Biochemist: The target is a penicillin-binding C-terminal domain-containing protein from unclassified Elusimicrobiota, possibly just one domain: MLKLANRKTAPKTAAKTKTTAVLTPDYVVLDYPKNLEPITARHYAVRVGSCDCVGMDLSIDDQPWQPCRWAVGYWWFDWNNFAPGTHQLVARMHKSNGDYVLSKRRRCKVV

The starting binder is a nanobody, numbered sequentially rather than by an antibody scheme: EVQLVESGGGTVQPGGSLRLSCEVSGTTVSSSNMGWDRQAPGKQRELVATIYKGGRIEYADSVKGRFAISRDKDKNTVYLEMNNLKPEDTAVYYCDVWRYDSSTGTYIDSWGQGTQVTVSS

Computed backbone of the complex, before any changes:
Amino acid sequence: MLKLANRKTAPKTAAKTKTTAVLTPDYVVLDYPKNLEPITARHYAVRVGSCDCVGMDLSIDDQPWQPCRWAVGYWWFDWNNFAPGTHQLVARMHKSNGDYVLSKRRRCKVV
Amino acid sequence: EVQLVESGGGTVQPGGSLRLSCEVSGTTVSSSNMGWDRQAPGKQRELVATIYKGGRIEYADSVKGRFAISRDKDKNTVYLEMNNLKPEDTAVYYCDVWRYDSSTGTYIDSWGQGTQVTVSS
């Protein structure tokens, strides 16, 4: 259901006013990298999963937010030029009402 | 050099409680991000609980409401109170610390040796 885009598929223009149905909780999660994942590649596609939303940003090591791109049912950030060592990532999901939700922080290790 | 020594592990029955301790040297618990991870046999290491330098606390969904992380600045120690333990909580529990290093542009982390927690009837 979530990946089939049953009826909640348009993150750019979604108007989710299903007041008579059970509301699903807002969520945002870093799907990749996994917690403490060793990263050996020179490029990494960060993937963020979320409920329907209007935008997604990523912060790496508490640096300024950078926009993610929407593709194939997920939000992505093409991460490169990272130093060896431990990094922290957090995603910020923007809701249509102007609020935002932060993911839990994800820690990973570039080797 | 940062060193971490975990203690307080053991074997308990389901529903039981344990308190893990992590004594830290070489840095202060209030100036670093601190946390507990666990690894069960054949599984990837997973984050259990974190207390960030600024005091924000995060828990894995599987332990939220059952576990509590805290720190004691006077003893330079981080604790994990574990309540209502379940067989799936069986793992080696590791204390860790990490802090940002501006010279490398990344975080430097250190790990303890781990303490075994076994939940079995």
């Amino acid at each position: 259901m979530l990946k089939l885009a049953n009826r909640k598929t348009a993150p750019k223009t979604a108007a989710k006013t299903k007041t008579t149905a059970v509301l699903t909780p807002d969520y945002v999660v870093l799907d990749y990298p996994k917690n403490l994942e060793p990263i050996t590649a020179r490029h990494y596609a960060v993937r963020v999963g979320s409920c329907d939303c209007v935008g997604m940003d990523l912060s790496i090591d508490d640096q300024p937010w950078q926009p993610c791109r929407w593709a194939v049912g997920y939000w992505w950030f093409d991460w490169n030029n990272f130093a060896p060592g431990t990094h922290q990532l957090v995603a910020r999901m923007h809701k249509s009402n102007g609020d935002y939700v932060l993911s839990k922080r994800r820690r990973c290790k570039v080797v | 050099e940062v060193q971490l020594v975990e203690s307080g592990g053991g074997t308990v029955q389901p529903g039981g409680s344990l308190r893990l301790s992590c004594e830290v040297s070489g840095t202060t618990v209030s100036s670093s991000n601190m946390g507990w991870d666990r690894q069960a046999p054949g599984k990837q290491r997973e984050l259990v609980a974190t207390i960030y330098k600024g005091g924000r606390i995060e828990y894995a969904d599987s332990v939220k409401g059952r576990f509590a992380i805290s720190r004691d600045k006077d003893k330079n120690t981080v604790y994990l109170e574990m309540n209502n333990l379940k067989p799936e909580d069986t793992a080696v529990y590791y204390c860790d610390v990490w802090r940002y290093d501006s010279s490398t542009g990344t975080y430097i982390d250190s790990w303890g040796q781990g303490t075994q927690v076994t939940v079995s009837s």

Where does it sit?

Structural biologist: Its CDR3 loop meets the target's Asp61, Asp62, Ala83 to Gln88, Arg107 and Lys109. CDR2 faces target Lys104 and Arg105, and the framework reaches target Leu36. All structures and binding effects here are computed, not measured.

Biochemist: Round one changes the binder's asparagine 33 to threonine and aspartate 109 to glycine. Asn33 grazes target Gln88; Asp109 hydrogen-bonds to target Thr86 and salt-bridges to Lys109. Is the binder stickier?

Structural biologist: No, about equally sticky in the prediction, so the start remains our reference, the design to beat. The pose differs: Thr33 rests against target Val54, and Gly109 brushes target Thr9, Ala10 and Lys12. That says little about whether the original pose needs Asp109.

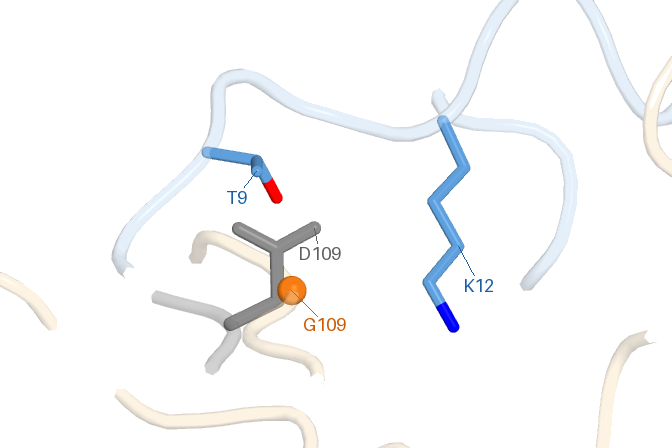
Aspartate 109 to glycine near target Thr9 and Lys12, with the old binder overlaid on the new pose (old residue gray, new orange, target blue). Throughout, dashed lines are the polar contacts of just the one model drawn; only those that persist from model to model count as bonds in the text.

Biochemist: Round two changes tyrosine 59 to proline and tyrosine 107 to methionine. Tyr59's backbone hydrogen-bonds to target Lys104. Tyr107 lies against target Asp61, Thr86 and Gln88, hydrogen-bonding to Asp62, Gln88 and, backbone to backbone, Thr86. Tighter or looser?

Structural biologist: Predicted looser, with no reliable pose. Proline lacks a backbone NH and methionine lacks tyrosine's ring and hydroxyl, so either could be responsible.

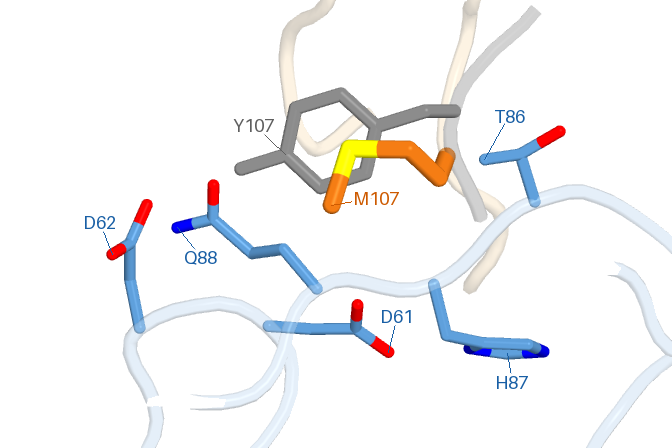
Tyrosine 107 to methionine beside target Asp61, Asp62, Thr86 and Gln88.

Biochemist: Round three changes threonine 106 to tyrosine and aspartate 109 to serine. Thr106 nestles against target Ala83, Gly85 and His87. Stronger or weaker?

Structural biologist: Weaker as modelled, and not confidently placed. Tyrosine may crowd that target loop, while serine gives up Asp109's salt bridge.

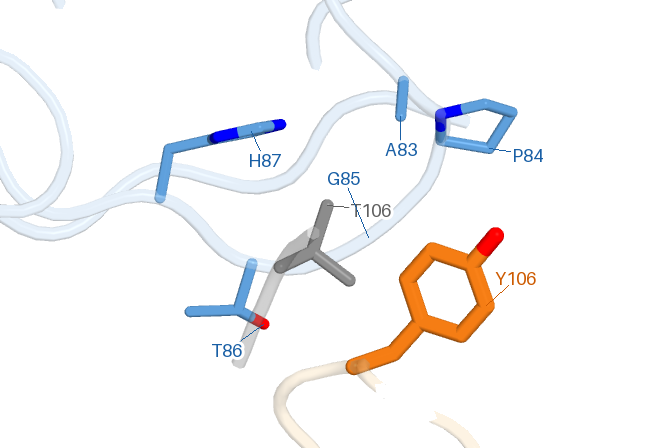
Threonine 106 to tyrosine, overlaid on the earlier pose near target Ala83, Gly85 and His87.

Biochemist: Round four changes tyrosine 107 to threonine and aspartate 109 to glutamine, altering two partners of target Thr86. An improvement?

Structural biologist: No, a predicted step backward, without a dependable pose. Losing aromatic packing and a negative charge together probably undermines CDR3's hold.

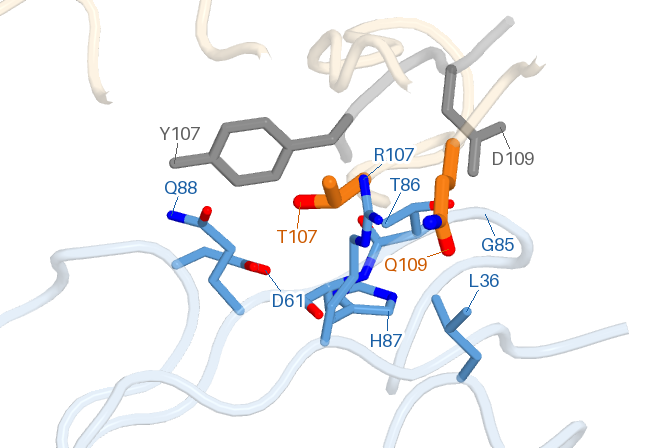
Tyrosine 107 to threonine and aspartate 109 to glutamine, overlaid near target Thr86 and Gln88.

Biochemist: Round five changes tyrosine 100 to arginine and aspartate 109 to asparagine. Unlike Asp109, Tyr100 has no consistent contact. Stickier?

Structural biologist: No, computed to be less sticky, with uncertain placement. Asparagine keeps aspartate's shape without its charge, and arginine adds positive charge, which may suit this largely basic site poorly.

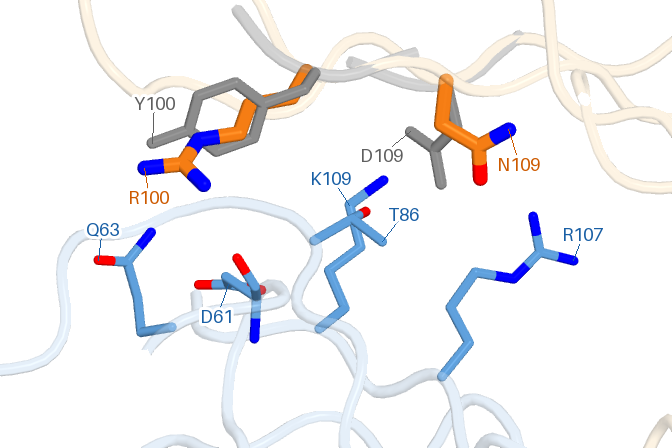
Aspartate 109 to asparagine and tyrosine 100 to arginine, overlaid near target Asp61, Arg107 and Lys109.

Biochemist: Round six changes aspartate 96 to tyrosine and tryptophan 98 to tyrosine. Asp96 salt-bridges to target Arg107; Trp98 leans on that arginine and hydrogen-bonds to target Gln88. Tighter or looser?

Structural biologist: Looser, by prediction, and no clear pose emerges. Target Arg107 plausibly prefers an acid and a broad ring beside it.

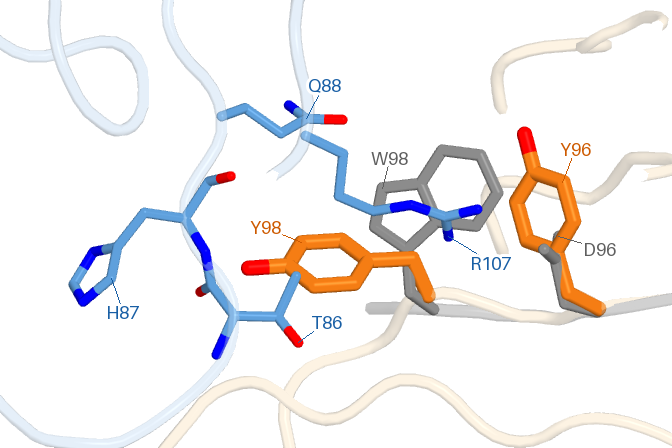
Tryptophan 98 to tyrosine and aspartate 96 to tyrosine, overlaid near target Gln88 and Arg107.

Biochemist: Round seven changes arginine 56 to glutamine and threonine 106 to serine. Arg56, in CDR2, sits near target Arg105; Thr106 touches target Ala83, Gly85 and His87. Stronger or weaker?

Structural biologist: A stronger predicted binder, and the new reference. Gln56 hydrogen-bonds to target Arg105, presumably relieving repulsion between like charges. Ser106 stays against target Gly85 and His87 and hydrogen-bonds to Pro84's backbone. Binder Leu47, Tyr100 and Tyr107 also gain packing against target Leu36, Asp61 and His87, respectively. Neither change can be credited alone.

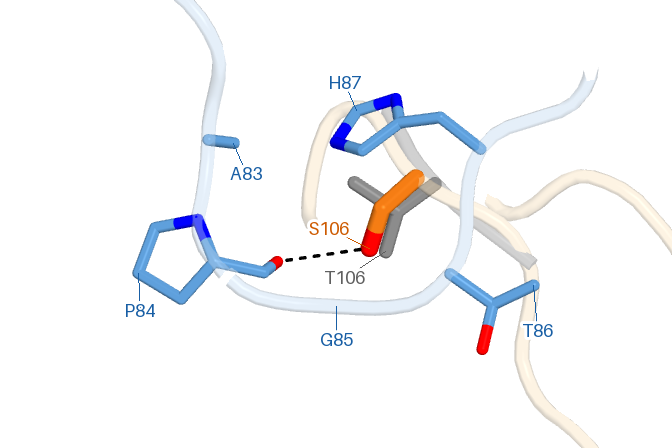
Threonine 106 to serine beside target Pro84, Gly85 and His87.

Biochemist: Round eight changes threonine 104 to arginine and serine 106 to proline. Thr104 skims target Ala83, and Ser106 has that new hydrogen bond. An improvement?

Structural biologist: No, a large predicted step backward, with no trustworthy pose. Proline removes the hydroxyl and may distort CDR3.

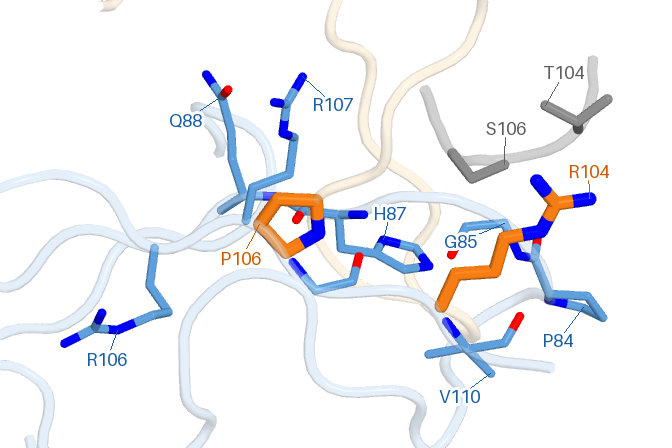
Serine 106 to proline and threonine 104 to arginine, overlaid near target Pro84, Gly85 and His87.

Biochemist: Round nine changes tyrosine 52 to aspartate and glycine 105 to aspartate. Tyr52 rests against target Gln88 and Arg105; Gly105 grazes target Asp61, Ala83 and His87. Stickier?

Structural biologist: No, far less sticky as computed, and its placement is unresolved. Asp52 sacrifices ring packing, while Asp105 might strain the loop or repel target Asp61.

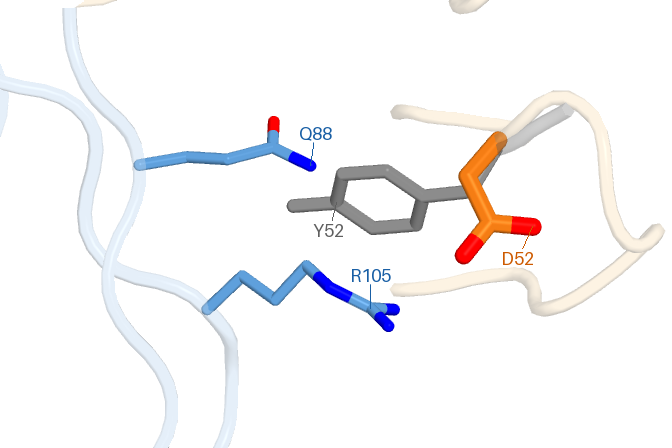
Tyrosine 52 to aspartate, overlaid near target Gln88 and Arg105.

Biochemist: Round ten changes tyrosine 100 to lysine and tyrosine 107 to phenylalanine. Both tyrosines touch target Asp61 in the reference. Tighter or looser?

Structural biologist: Predicted far looser, without a convincing pose. Phenylalanine lacks the hydroxyl for side-chain hydrogen bonding, which may matter near target Asp62, but losing Tyr100's ring could also contribute.

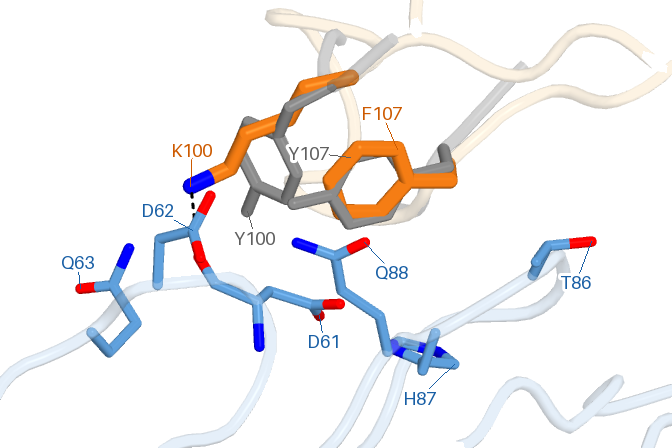
Tyrosine 107 to phenylalanine and tyrosine 100 to lysine beside target Asp61, Asp62 and Gln88.

Biochemist: Round eleven changes tryptophan 98 to leucine and tyrosine 107 to glutamate. Both old residues hydrogen-bond to target Gln88. Stronger or weaker?

Structural biologist: Much weaker as modelled, with no settled pose. Two rings disappear, and glutamate would probably face the target's acidic Asp61 and Asp62.

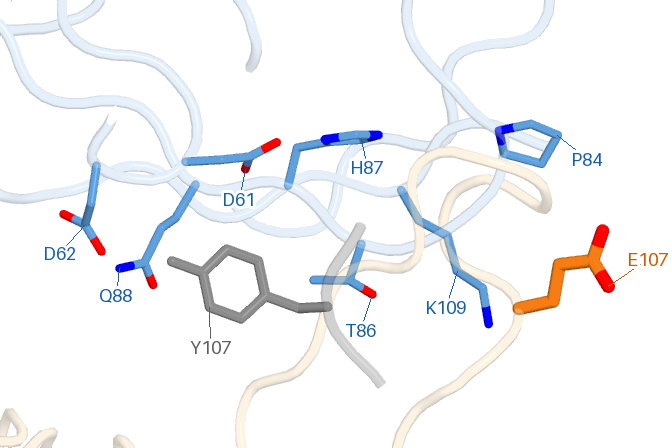
Tyrosine 107 to glutamate, overlaid near target Asp61, Asp62 and Gln88.

Biochemist: Round twelve changes glutamine 56 to glutamate and serine 106 to threonine. They currently hydrogen-bond to target Arg105 and Pro84, respectively. An improvement?

Structural biologist: No, a predicted step backward. Glu56 salt-bridges to target Arg105, and binder Arg45 regains contact with target Leu36. Thr106 keeps the packing but loses the Pro84 bond, which may outweigh those gains.

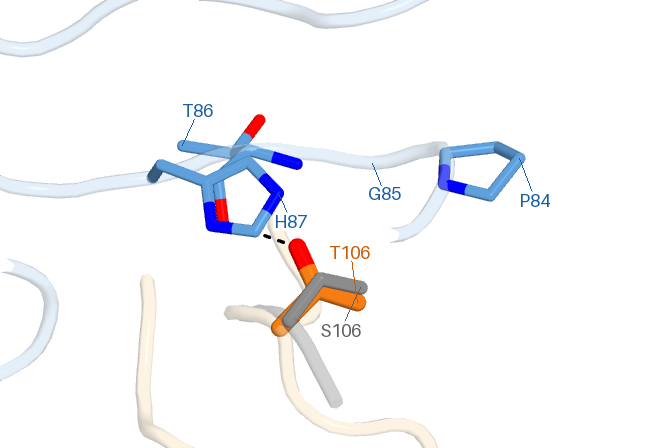
Serine 106 to threonine beside target Pro84, Gly85 and His87.

Biochemist: Round thirteen changes tyrosine 52 to phenylalanine and tyrosine 59 to glutamate. Tyr52 touches target Gln88 and Arg105; Tyr59's backbone bonds to target Lys104. Stickier?

Structural biologist: Yes, predicted stickier, so this becomes the reference. Phe52 still lies against target Arg105, and Glu59 keeps the backbone bond. The contacts don't explain the gain, though extra negative charge near target Lys104 may help.

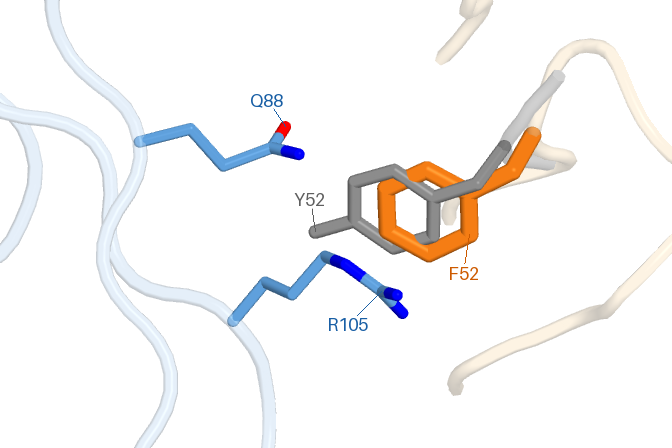
Tyrosine 52 to phenylalanine beside target Gln88 and Arg105.

Biochemist: Round fourteen changes threonine 104 to isoleucine and tyrosine 107 to lysine. Thr104 brushes target Ala83; Tyr107 engages target Asp61, Asp62, Thr86 and Gln88. Tighter or looser?

Structural biologist: Far looser by prediction, with no reliable placement. Even with acids nearby, a flexible lysine seems a poor substitute for the ring, though isoleucine may share the blame.

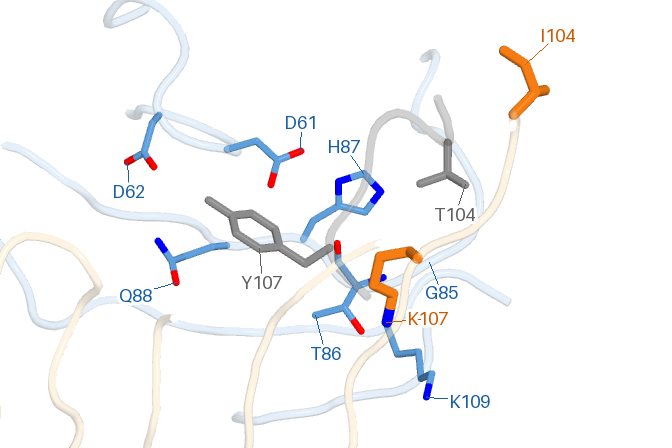
Tyrosine 107 to lysine and threonine 104 to isoleucine, overlaid near target Asp61, Asp62 and Thr86.

Biochemist: Round fifteen changes phenylalanine 52 to tyrosine and tryptophan 98 to phenylalanine. Phe52 touches target Arg105, and Trp98 contacts target Gln88 and Arg107. Stronger or weaker?

Structural biologist: Much weaker as computed, and the pose is uncertain. Earlier references accommodate Tyr52, so losing tryptophan's larger ring is the likelier cause.

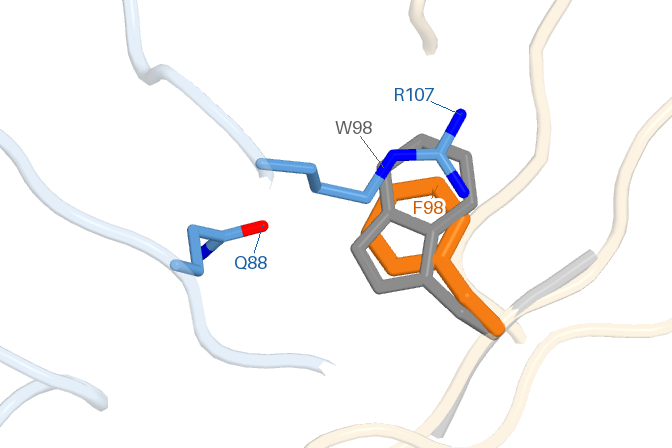
Tryptophan 98 to phenylalanine, overlaid near target Gln88 and Arg107.

Biochemist: Round sixteen changes methionine 34 to valine and threonine 104 to arginine. Met34, in CDR1, has no persistent target contact; Thr104 grazes target Ala83. An improvement?

Structural biologist: Yes, a predicted improvement, and both changes are kept. Neither position gains contacts. Trp98 trades its hydrogen bond to target Gln88 for packing, and Asp109 loses its bridge to target Lys109, so the contacts leave the gain unexplained. Arg104's acceptance here does point to proline as round eight's problem.

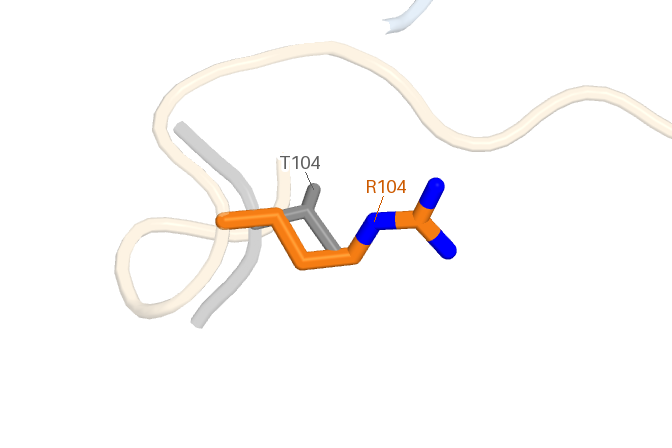
Threonine 104 to arginine, with no target residue close enough to draw.

Biochemist: Which design comes out best?

Structural biologist: This one, carrying Val34, Phe52, Gln56, Glu59, Arg104 and Ser106. It is predicted to be far better than the start, with moderate confidence in its interface: EVQLVESGGGTVQPGGSLRLSCEVSGTTVSSSNVGWDRQAPGKQRELVATIFKGGQIEEADSVKGRFAISRDKDKNTVYLEMNNLKPEDTAVYYCDVWRYDSSRGSYIDSWGQGTQVTVSS

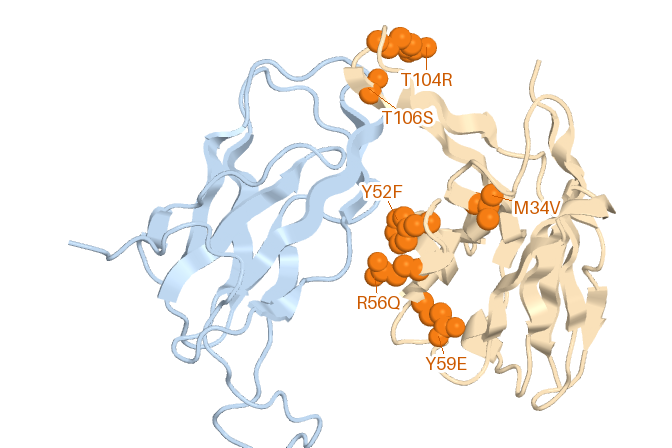
The final complex, target pale blue and binder pale orange, with side chains that differ from the start as orange spheres.

Biochemist: So what does this target want?

Structural biologist: The predictions favor an aromatic CDR3: Tyr107 against target Asp61, Asp62, Thr86 and Gln88, Trp98 across target Thr86, Gln88 and Arg107, and Tyr100 on target Asp61. A small hydroxyl side chain at binder position 106 suits the backbone of target Pro84.

They also favor acids facing the basic stretch. Binder Asp96 and Asp109 end up paired with target Arg107, while binder Glu58, Asp61 and the backbone of Glu59 meet target Lys104. Binder Phe52 supplies a ring against target Arg105, and framework Arg45 and Leu47 cover target Leu36.

Because the changes come in pairs, individual preferences remain inferences. Still, the predictions discourage replacing binder Trp98 or Tyr107, removing the acids at 96 and 109 or the ring at 52, putting bulk or proline at 106, and leaving arginine at 56 opposite target Arg105.